# Designing a nanobody against a prevent-host-death antitoxin

The target is a type II toxin-antitoxin system prevent-host-death family antitoxin from Betaproteobacteria, possibly a single domain of it.

Target sequence: MRKAQQTRSLVAAWFDFLPPSEMPVAQTIHKTIRATVTELTETIRQGNLLLSMNGEPLLAIAPVRDQVNLLIFNGAEVEARLGPLEGVGRRQRQVAFPSASPVDIARVELVARTSAEVARKQHTHIDHH

Starting nanobody, numbered sequentially along the chain: QVQLVETGGGLVQAGGSLRLSCAASGNIGSIYIVGWFRQAPGKQRELVAAILSPDNIDYADSVKGRFTISRDNTKGSVYLQMNSLKPEDTAVYYCAALIVRGGEITGRYWGRGTQVTVSS

Predicted structure:
Amino acid sequence: MRKAQQTRSLVAAWFDFLPPSEMPVAQTIHKTIRATVTELTETIRQGNLLLSMNGEPLLAIAPVRDQVNLLIFNGAEVEARLGPLEGVGRRQRQVAFPSASPVDIARVELVARTSAEVARKQHTHIDHH
Amino acid sequence: QVQLVETGGGLVQAGGSLRLSCAASGNIGSIYIVGWFRQAPGKQRELVAAILSPDNIDYADSVKGRFTISRDNTKGSVYLQMNSLKPEDTAVYYCAALIVRGGEITGRYWGRGTQVTVSS
């Protein structure tokens, strides 16, 4: 119990390790995602805040110089629904949020909702052939 | 269980340089997320520089190009090289670390701080 509570409260400490220009951007993206998709768990992977659904990576908040990237691990499927996204990988895509600009909250909501919907459908479809 | 101790603070003239060091004690292996924070009188503590991962080093806008964070994994030390110092850099500087194991933050540690005073 105490270790689990300490772990949850310590996720907030990760935001404190972001520069002042990036911390509000990352916090806004995080708040928006948590309000949009309620069944996510949070871990730190390679310095990024990873958001997982049913034990599978879904999204990550990745601070970089002068921007915060929203990484989308099922990005190819999200791209198929929403149009072109950034990224050169087989499946992963991203959206960049420059620290000099207001966060496009509607875009965060749309990406997070779409990514979660794709993941839910894949989780609930079982092929019994 | 982990102790962080800062050294290298002091009084310096504007335009000068200081190098802060942070030594970690205890058996923690590698520290995955480390940073330098500062707090001026009457202000909130703020991040100055952080190593979020080996490939992700980030700085507050006010210190970019003047300050450099680095770490020596062999010694378990973290450094902040501060060049072209300005009076507004005057603050208590703190070293901090987040210990990450298996993707979970298992600890947060702060040093006691070291005073940096930049005179005009």

All structures and binding outcomes here are computed, and none has been checked by experiment.

## A97W and G103V

With A97W and G103V, both in CDR3, the design is much less likely to bind than the starting nanobody, by the model. Trp97 only grazes target Phe17, as alanine did. Val103 packs on target Thr43, but Gly103's backbone hydrogen bond to target Ile44 is gone. That loss may matter, though tryptophan's bulk could also be responsible.

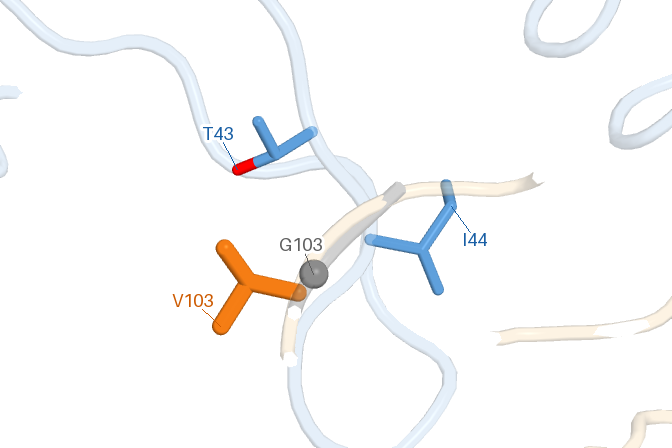
G103V beside target Thr43 and Ile44, with the old side chain gray, the new one orange and target residues blue. The close-ups each come from a single predicted structure, whose polar contacts are dashed; only those that persist from model to model count as bonds in the text.

## G103D

G103D alone makes predicted binding much less likely. The complex has no reliable pose, so the fate of the hydrogen bond to target Ile44 is unknown. Aspartate adds charge and restricts the backbone, which this parent's loop may tolerate poorly.

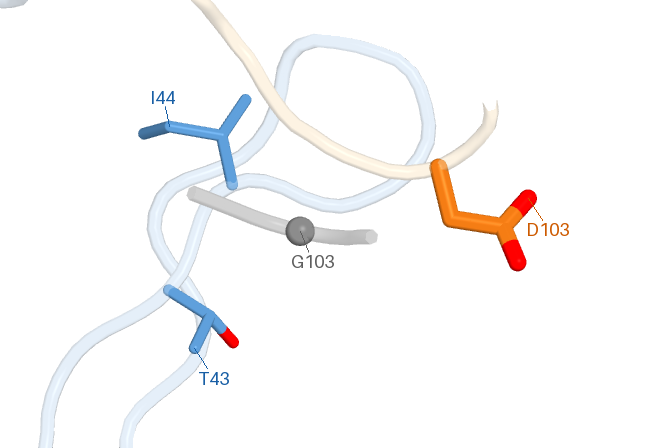
G103D laid onto the parent's pose, near target Thr43 and Ile44.

## G103Y and R108G

The model rates the CDR3 pair G103Y and R108G far less likely to bind, and cannot dock the design with confidence. A large ring replaces the glycine bonded to target Ile44, while position 108 loses the side chain that lay on the target's helical Leu10 and Ala13. Either could be the cause.

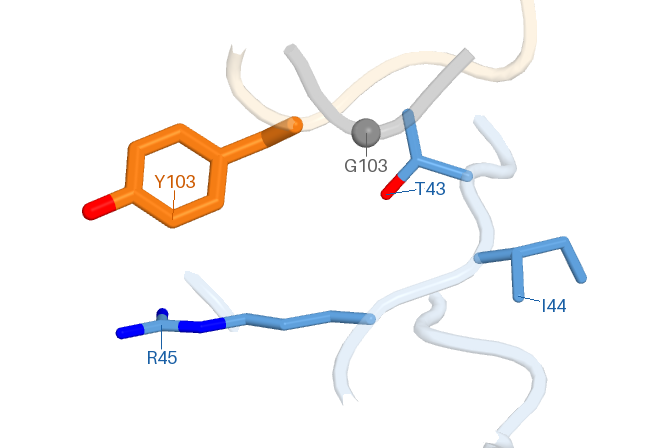
G103Y with target Thr43, Ile44 and Arg45.

## I33V and R108Q

Combining I33V in CDR1 with R108Q leaves the design less likely to bind, by the model. Val33 still packs on target Phe17, but Gln108 merely brushes target Ala13 and Phe17, where arginine packed on Leu10 and Ala13. Thinner coverage of the helix is a plausible cost, although the smaller valine may contribute.

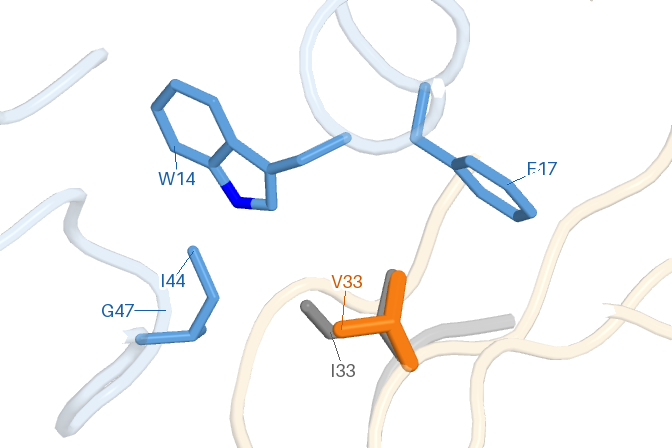
I33V among target Trp14, Phe17, Ile44 and Gly47.

## A97D and R108N

A97D with R108N lowers the modelled likelihood of binding, and the nanobody docks differently. Ala97 and Arg108 faced the target's helix; Asp97 and Asn108 now skim target Gln46 and Arg45, respectively. Short polar side chains probably suit that greasy helical surface poorly.

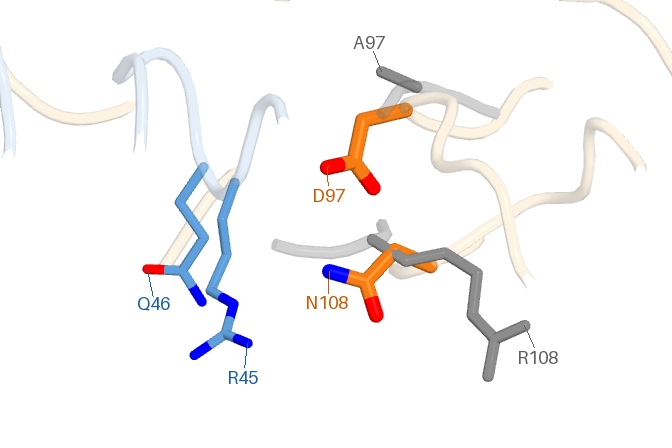
R108N and A97D near target Arg45 and Gln46, with the old binder laid onto the new pose.

## L52A and L98V

After L52A in CDR2 and L98V in CDR3, binding is much less likely by the model, and no dependable pose emerges. Leu52 packed on target Phe17, Leu18 and Pro63, and Leu98 on target Ala13 and Phe17. Shortening both presumably strips away hydrophobic cover around Phe17.

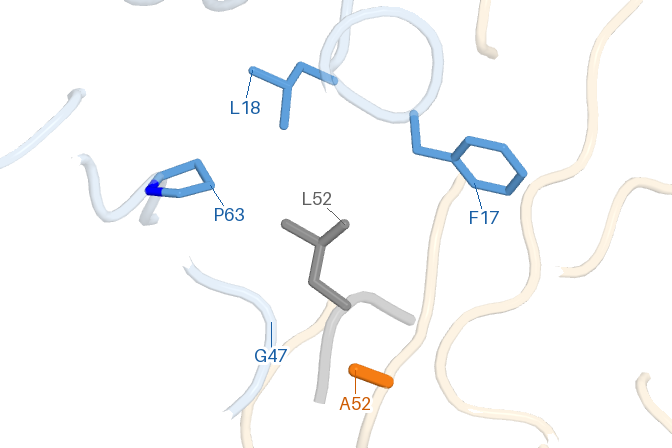
L52A laid onto the parent's pose, with target Phe17, Leu18, Gly47 and Pro63.

## T106S

T106S, in CDR3, is predicted to be far less likely to bind and has no trustworthy pose. Thr106 hardly reached target Leu10, so contacts do not explain why losing one methyl group costs so much.

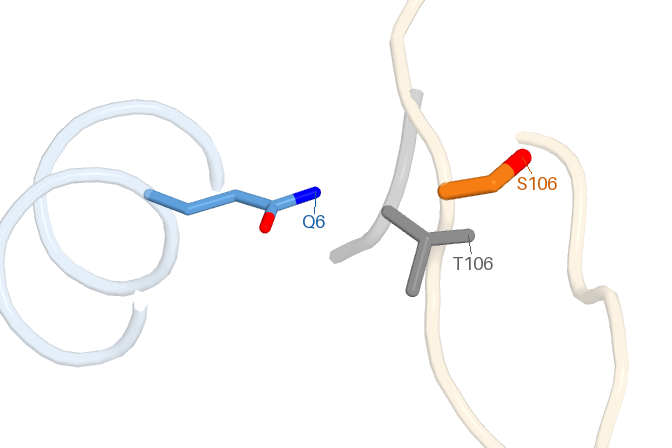
T106S with target Gln6.

## R108L

On its own, R108L makes this parent much less likely to bind, by the model. Arginine's long stem lay against target Leu10 and Ala13, a surface that ought to suit leucine too. With the new pose uncertain, the reason stays unclear.

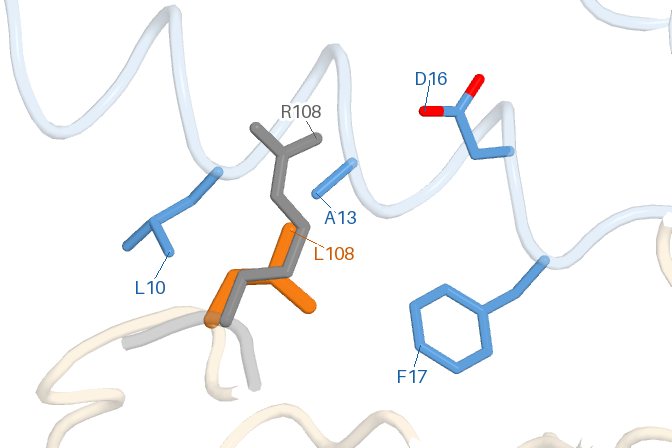
R108L facing target Leu10, Ala13, Asp16 and Phe17.

## D58G

With D58G in CDR2, the design is more likely to bind, by the model, and becomes the parent. Asp58 packed on target Pro19 but held its negative charge near target Glu22. Glycine gives up most of that packing, so relief of repulsion is the likely benefit. Nearby, nanobody Ala60 gains contact with target Pro20, while Leu52 leaves target Pro63.

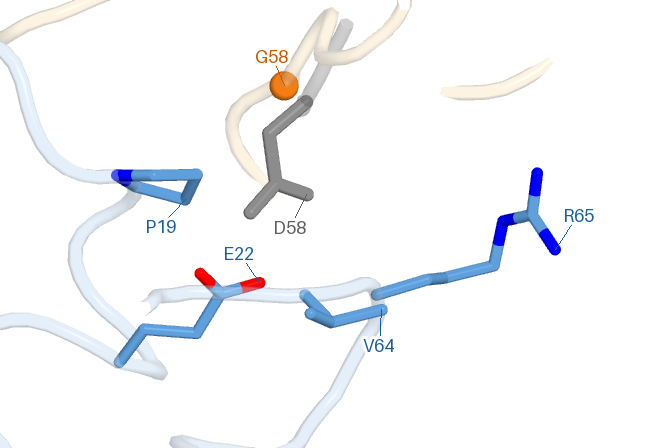
D58G with target Pro19, Glu22, Val64 and Arg65.

## G58M and R108L

Adding G58M and R108L makes predicted binding more likely than for the parent, and both edits carry forward. Where glycine scarcely met target Pro19, Met58 packs on Pro19, Glu22, Pro63 and Val64. Its flexible, uncharged chain seems to fill the space without restoring the repulsion.

In this parent Arg108 packed on target Ala13 and formed a salt bridge with Asp16. Leu108 keeps Ala13 and trades the bridge for packing on Phe17. Nanobody Ala50, Ser53 and Ala60 lose contacts. Neither edit can take sole credit, but the earlier result with R108L suggests that leucine's value depends on its surroundings.

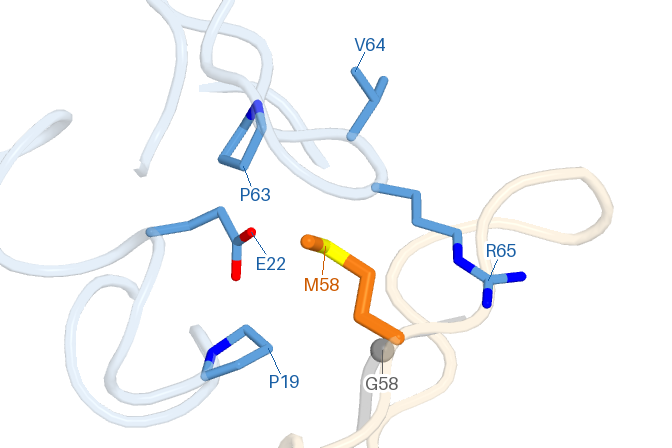
G58M among target Pro19, Glu22, Pro63, Val64 and Arg65.

## N56I and G107Y

N56I in CDR2 and G107Y in CDR3 together give a design much less likely to bind, by the model. Asn56 hydrogen-bonded to the backbone of target Pro63, which isoleucine's side chain cannot do. Gly107 grazed target Leu10, whereas Tyr107 finds no stable partner. Nanobody Leu98 and Thr106 pick up target Leu10, but Ile105 loses both Leu10 and Ile44, suggesting that CDR3 has shifted.

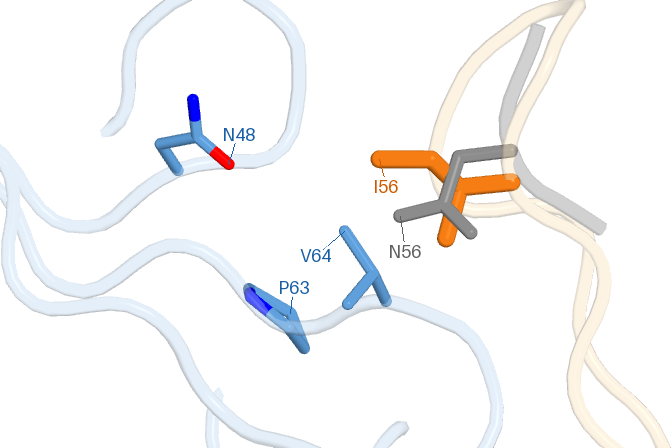
N56I near target Asn48, Pro63 and Val64.

## Y32E and I33F

The modelled chance of binding falls sharply with Y32E and I33F in CDR1, and the placement becomes unreliable. Tyr32 hydrogen-bonded to the backbone of target Gln46, and Ile33 packed on target Phe17. Glutamate may fail to keep that bond, or the new ring may crowd Phe17.

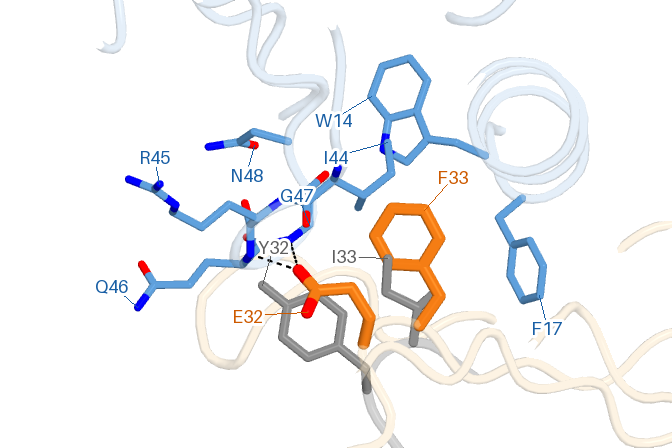
I33F and Y32E with target residues including Trp14, Phe17, Ile44 and Gln46.

## G35K and L108I

G35K in CDR1, paired with L108I, is far less likely to bind by the model, with no convincing pose. Gly35 sat at the edge of target Phe17, a hydrophobic spot probably ill suited to a long, charged lysine. Isoleucine's earlier branch may also spoil the packing that Leu108 had on target Ala13 and Phe17.

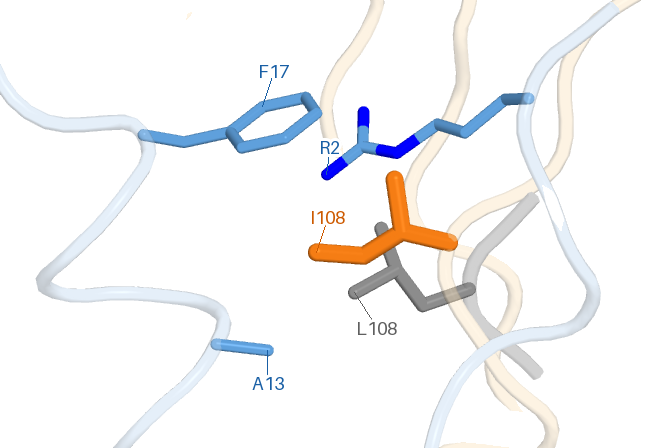
L108I with target Arg2, Ala13 and Phe17.

## G103D

In the Met58 and Leu108 background, G103D is about as likely to bind as the parent, by the model, and is not kept. Here Gly103 had no lasting target contact. Asp103 packs on target Thr43 and Arg45, makes the backbone hydrogen bond to Ile44 and forms a salt bridge with Arg45, while nanobody Leu52 loses target Phe17. These changes may cancel out. The same edit was very costly in the starting nanobody, so tolerance here appears to depend on context.

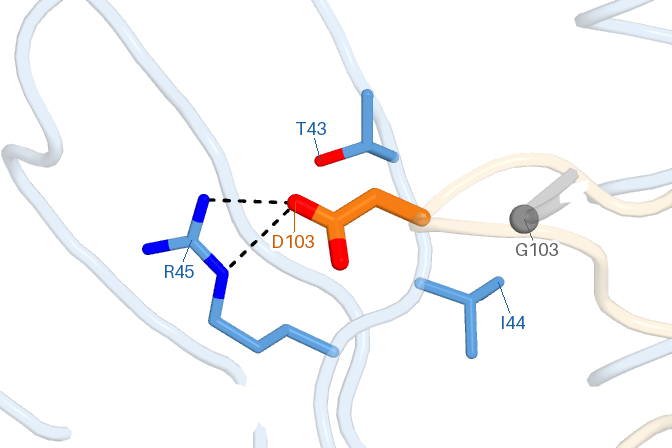
G103D beside target Thr43, Ile44 and Arg45, with the old binder laid onto the new pose.

## G107V

The model finds G107V much less likely to bind and cannot settle on a pose. Gly107 made only glancing contact with target Leu10. Since the design with Tyr107 also fared badly, CDR3 may need glycine's small size or backbone freedom here.

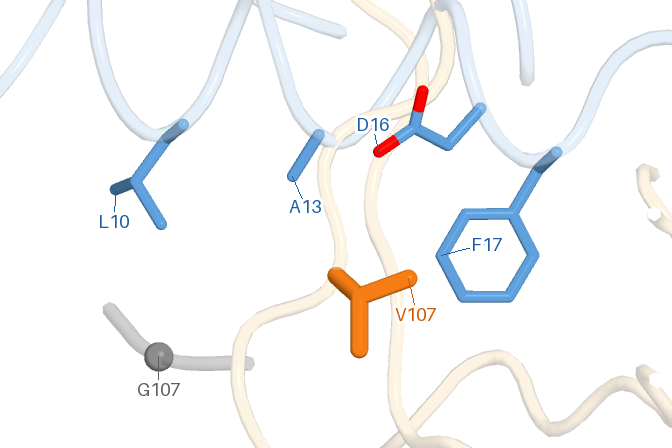
G107V laid onto the parent's pose, with target Leu10, Ala13, Asp16 and Phe17.

## L108F

L108F is less likely to bind than the parent, by the model. Phe108 keeps leucine's contacts with target Ala13 and Phe17 and adds Arg8, while nanobody Ala50 regains Phe17. The contacts do not account for the decline; perhaps the rigid ring fits the helix less well.

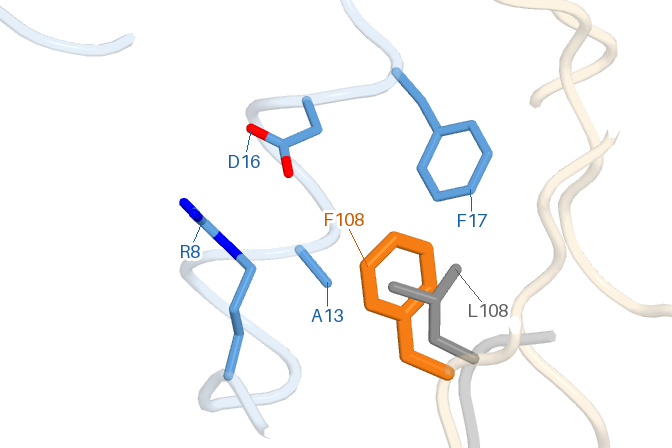
L108F with target Arg8, Ala13, Asp16 and Phe17.

## V34P

V34P, in CDR1, leaves the predicted likelihood of binding essentially unchanged, so the parent stays. Proline, like valine, only brushes target Phe17, and nanobody Leu52 exchanges that residue for target Pro63. The side chain at 34 seems to contribute little directly.

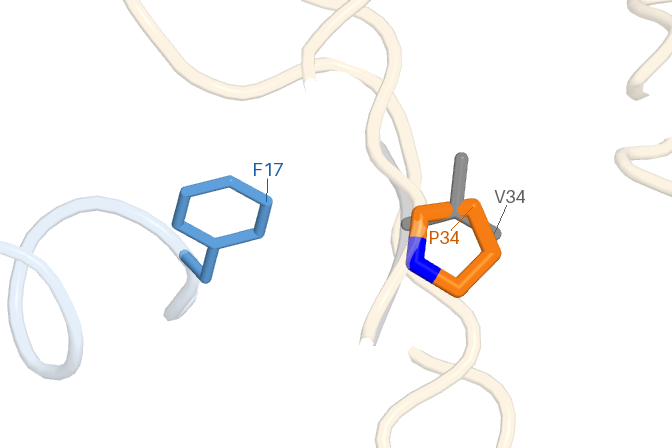
V34P beside target Phe17.

## The best design and what the target favors

The best design comes from G58M with R108L, and differs from the start by D58M and R108L. By the model it is much more likely to bind than the starting nanobody, with a confidently predicted interface.

Final sequence: QVQLVETGGGLVQAGGSLRLSCAASGNIGSIYIVGWFRQAPGKQRELVAAILSPDNIMYADSVKGRFTISRDNTKGSVYLQMNSLKPEDTAVYYCAALIVRGGEITGLYWGRGTQVTVSS

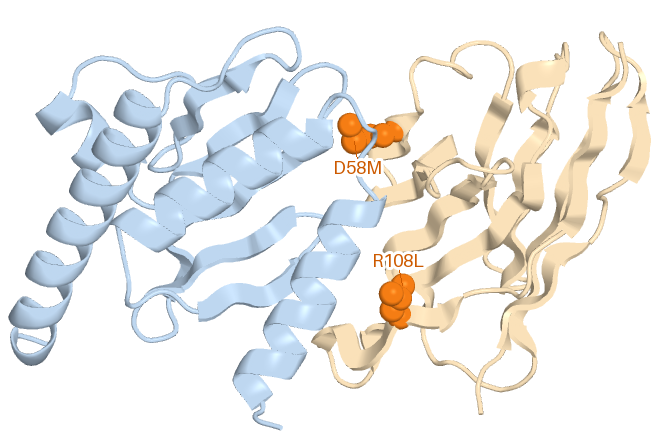
The final complex, with the target pale blue, the nanobody pale orange and the side chains that differ from the start as orange spheres.

The predictions favor a hydrophobic cradle around target Phe17, built from nanobody Ile33, Phe37, Leu47, Leu52, Ala96, Leu98 and Leu108, with Ile105 covering target Leu10 and Ile44. At the rim, nanobody Tyr32 and Asn56 hydrogen-bond to the backbone of target Gln46 and Pro63, and Lys64 pairs with target Asp66. Designs that replace Tyr32 or Asn56, or trim Leu52 and Leu98, fare poorly, though each carries two edits.

At nanobody position 58, near target Glu22, the predictions favor dropping the negative charge, and the best design has a methionine reaching target Pro19, Pro63 and Val64. Alongside Met58, leucine suits position 108 better than phenylalanine does. The model also favors keeping Thr106 and Gly107, despite their slight contacts, and gives no reason to replace Gly103. Extra contacts alone do not reliably help, and an edit's predicted effect can change with the parent.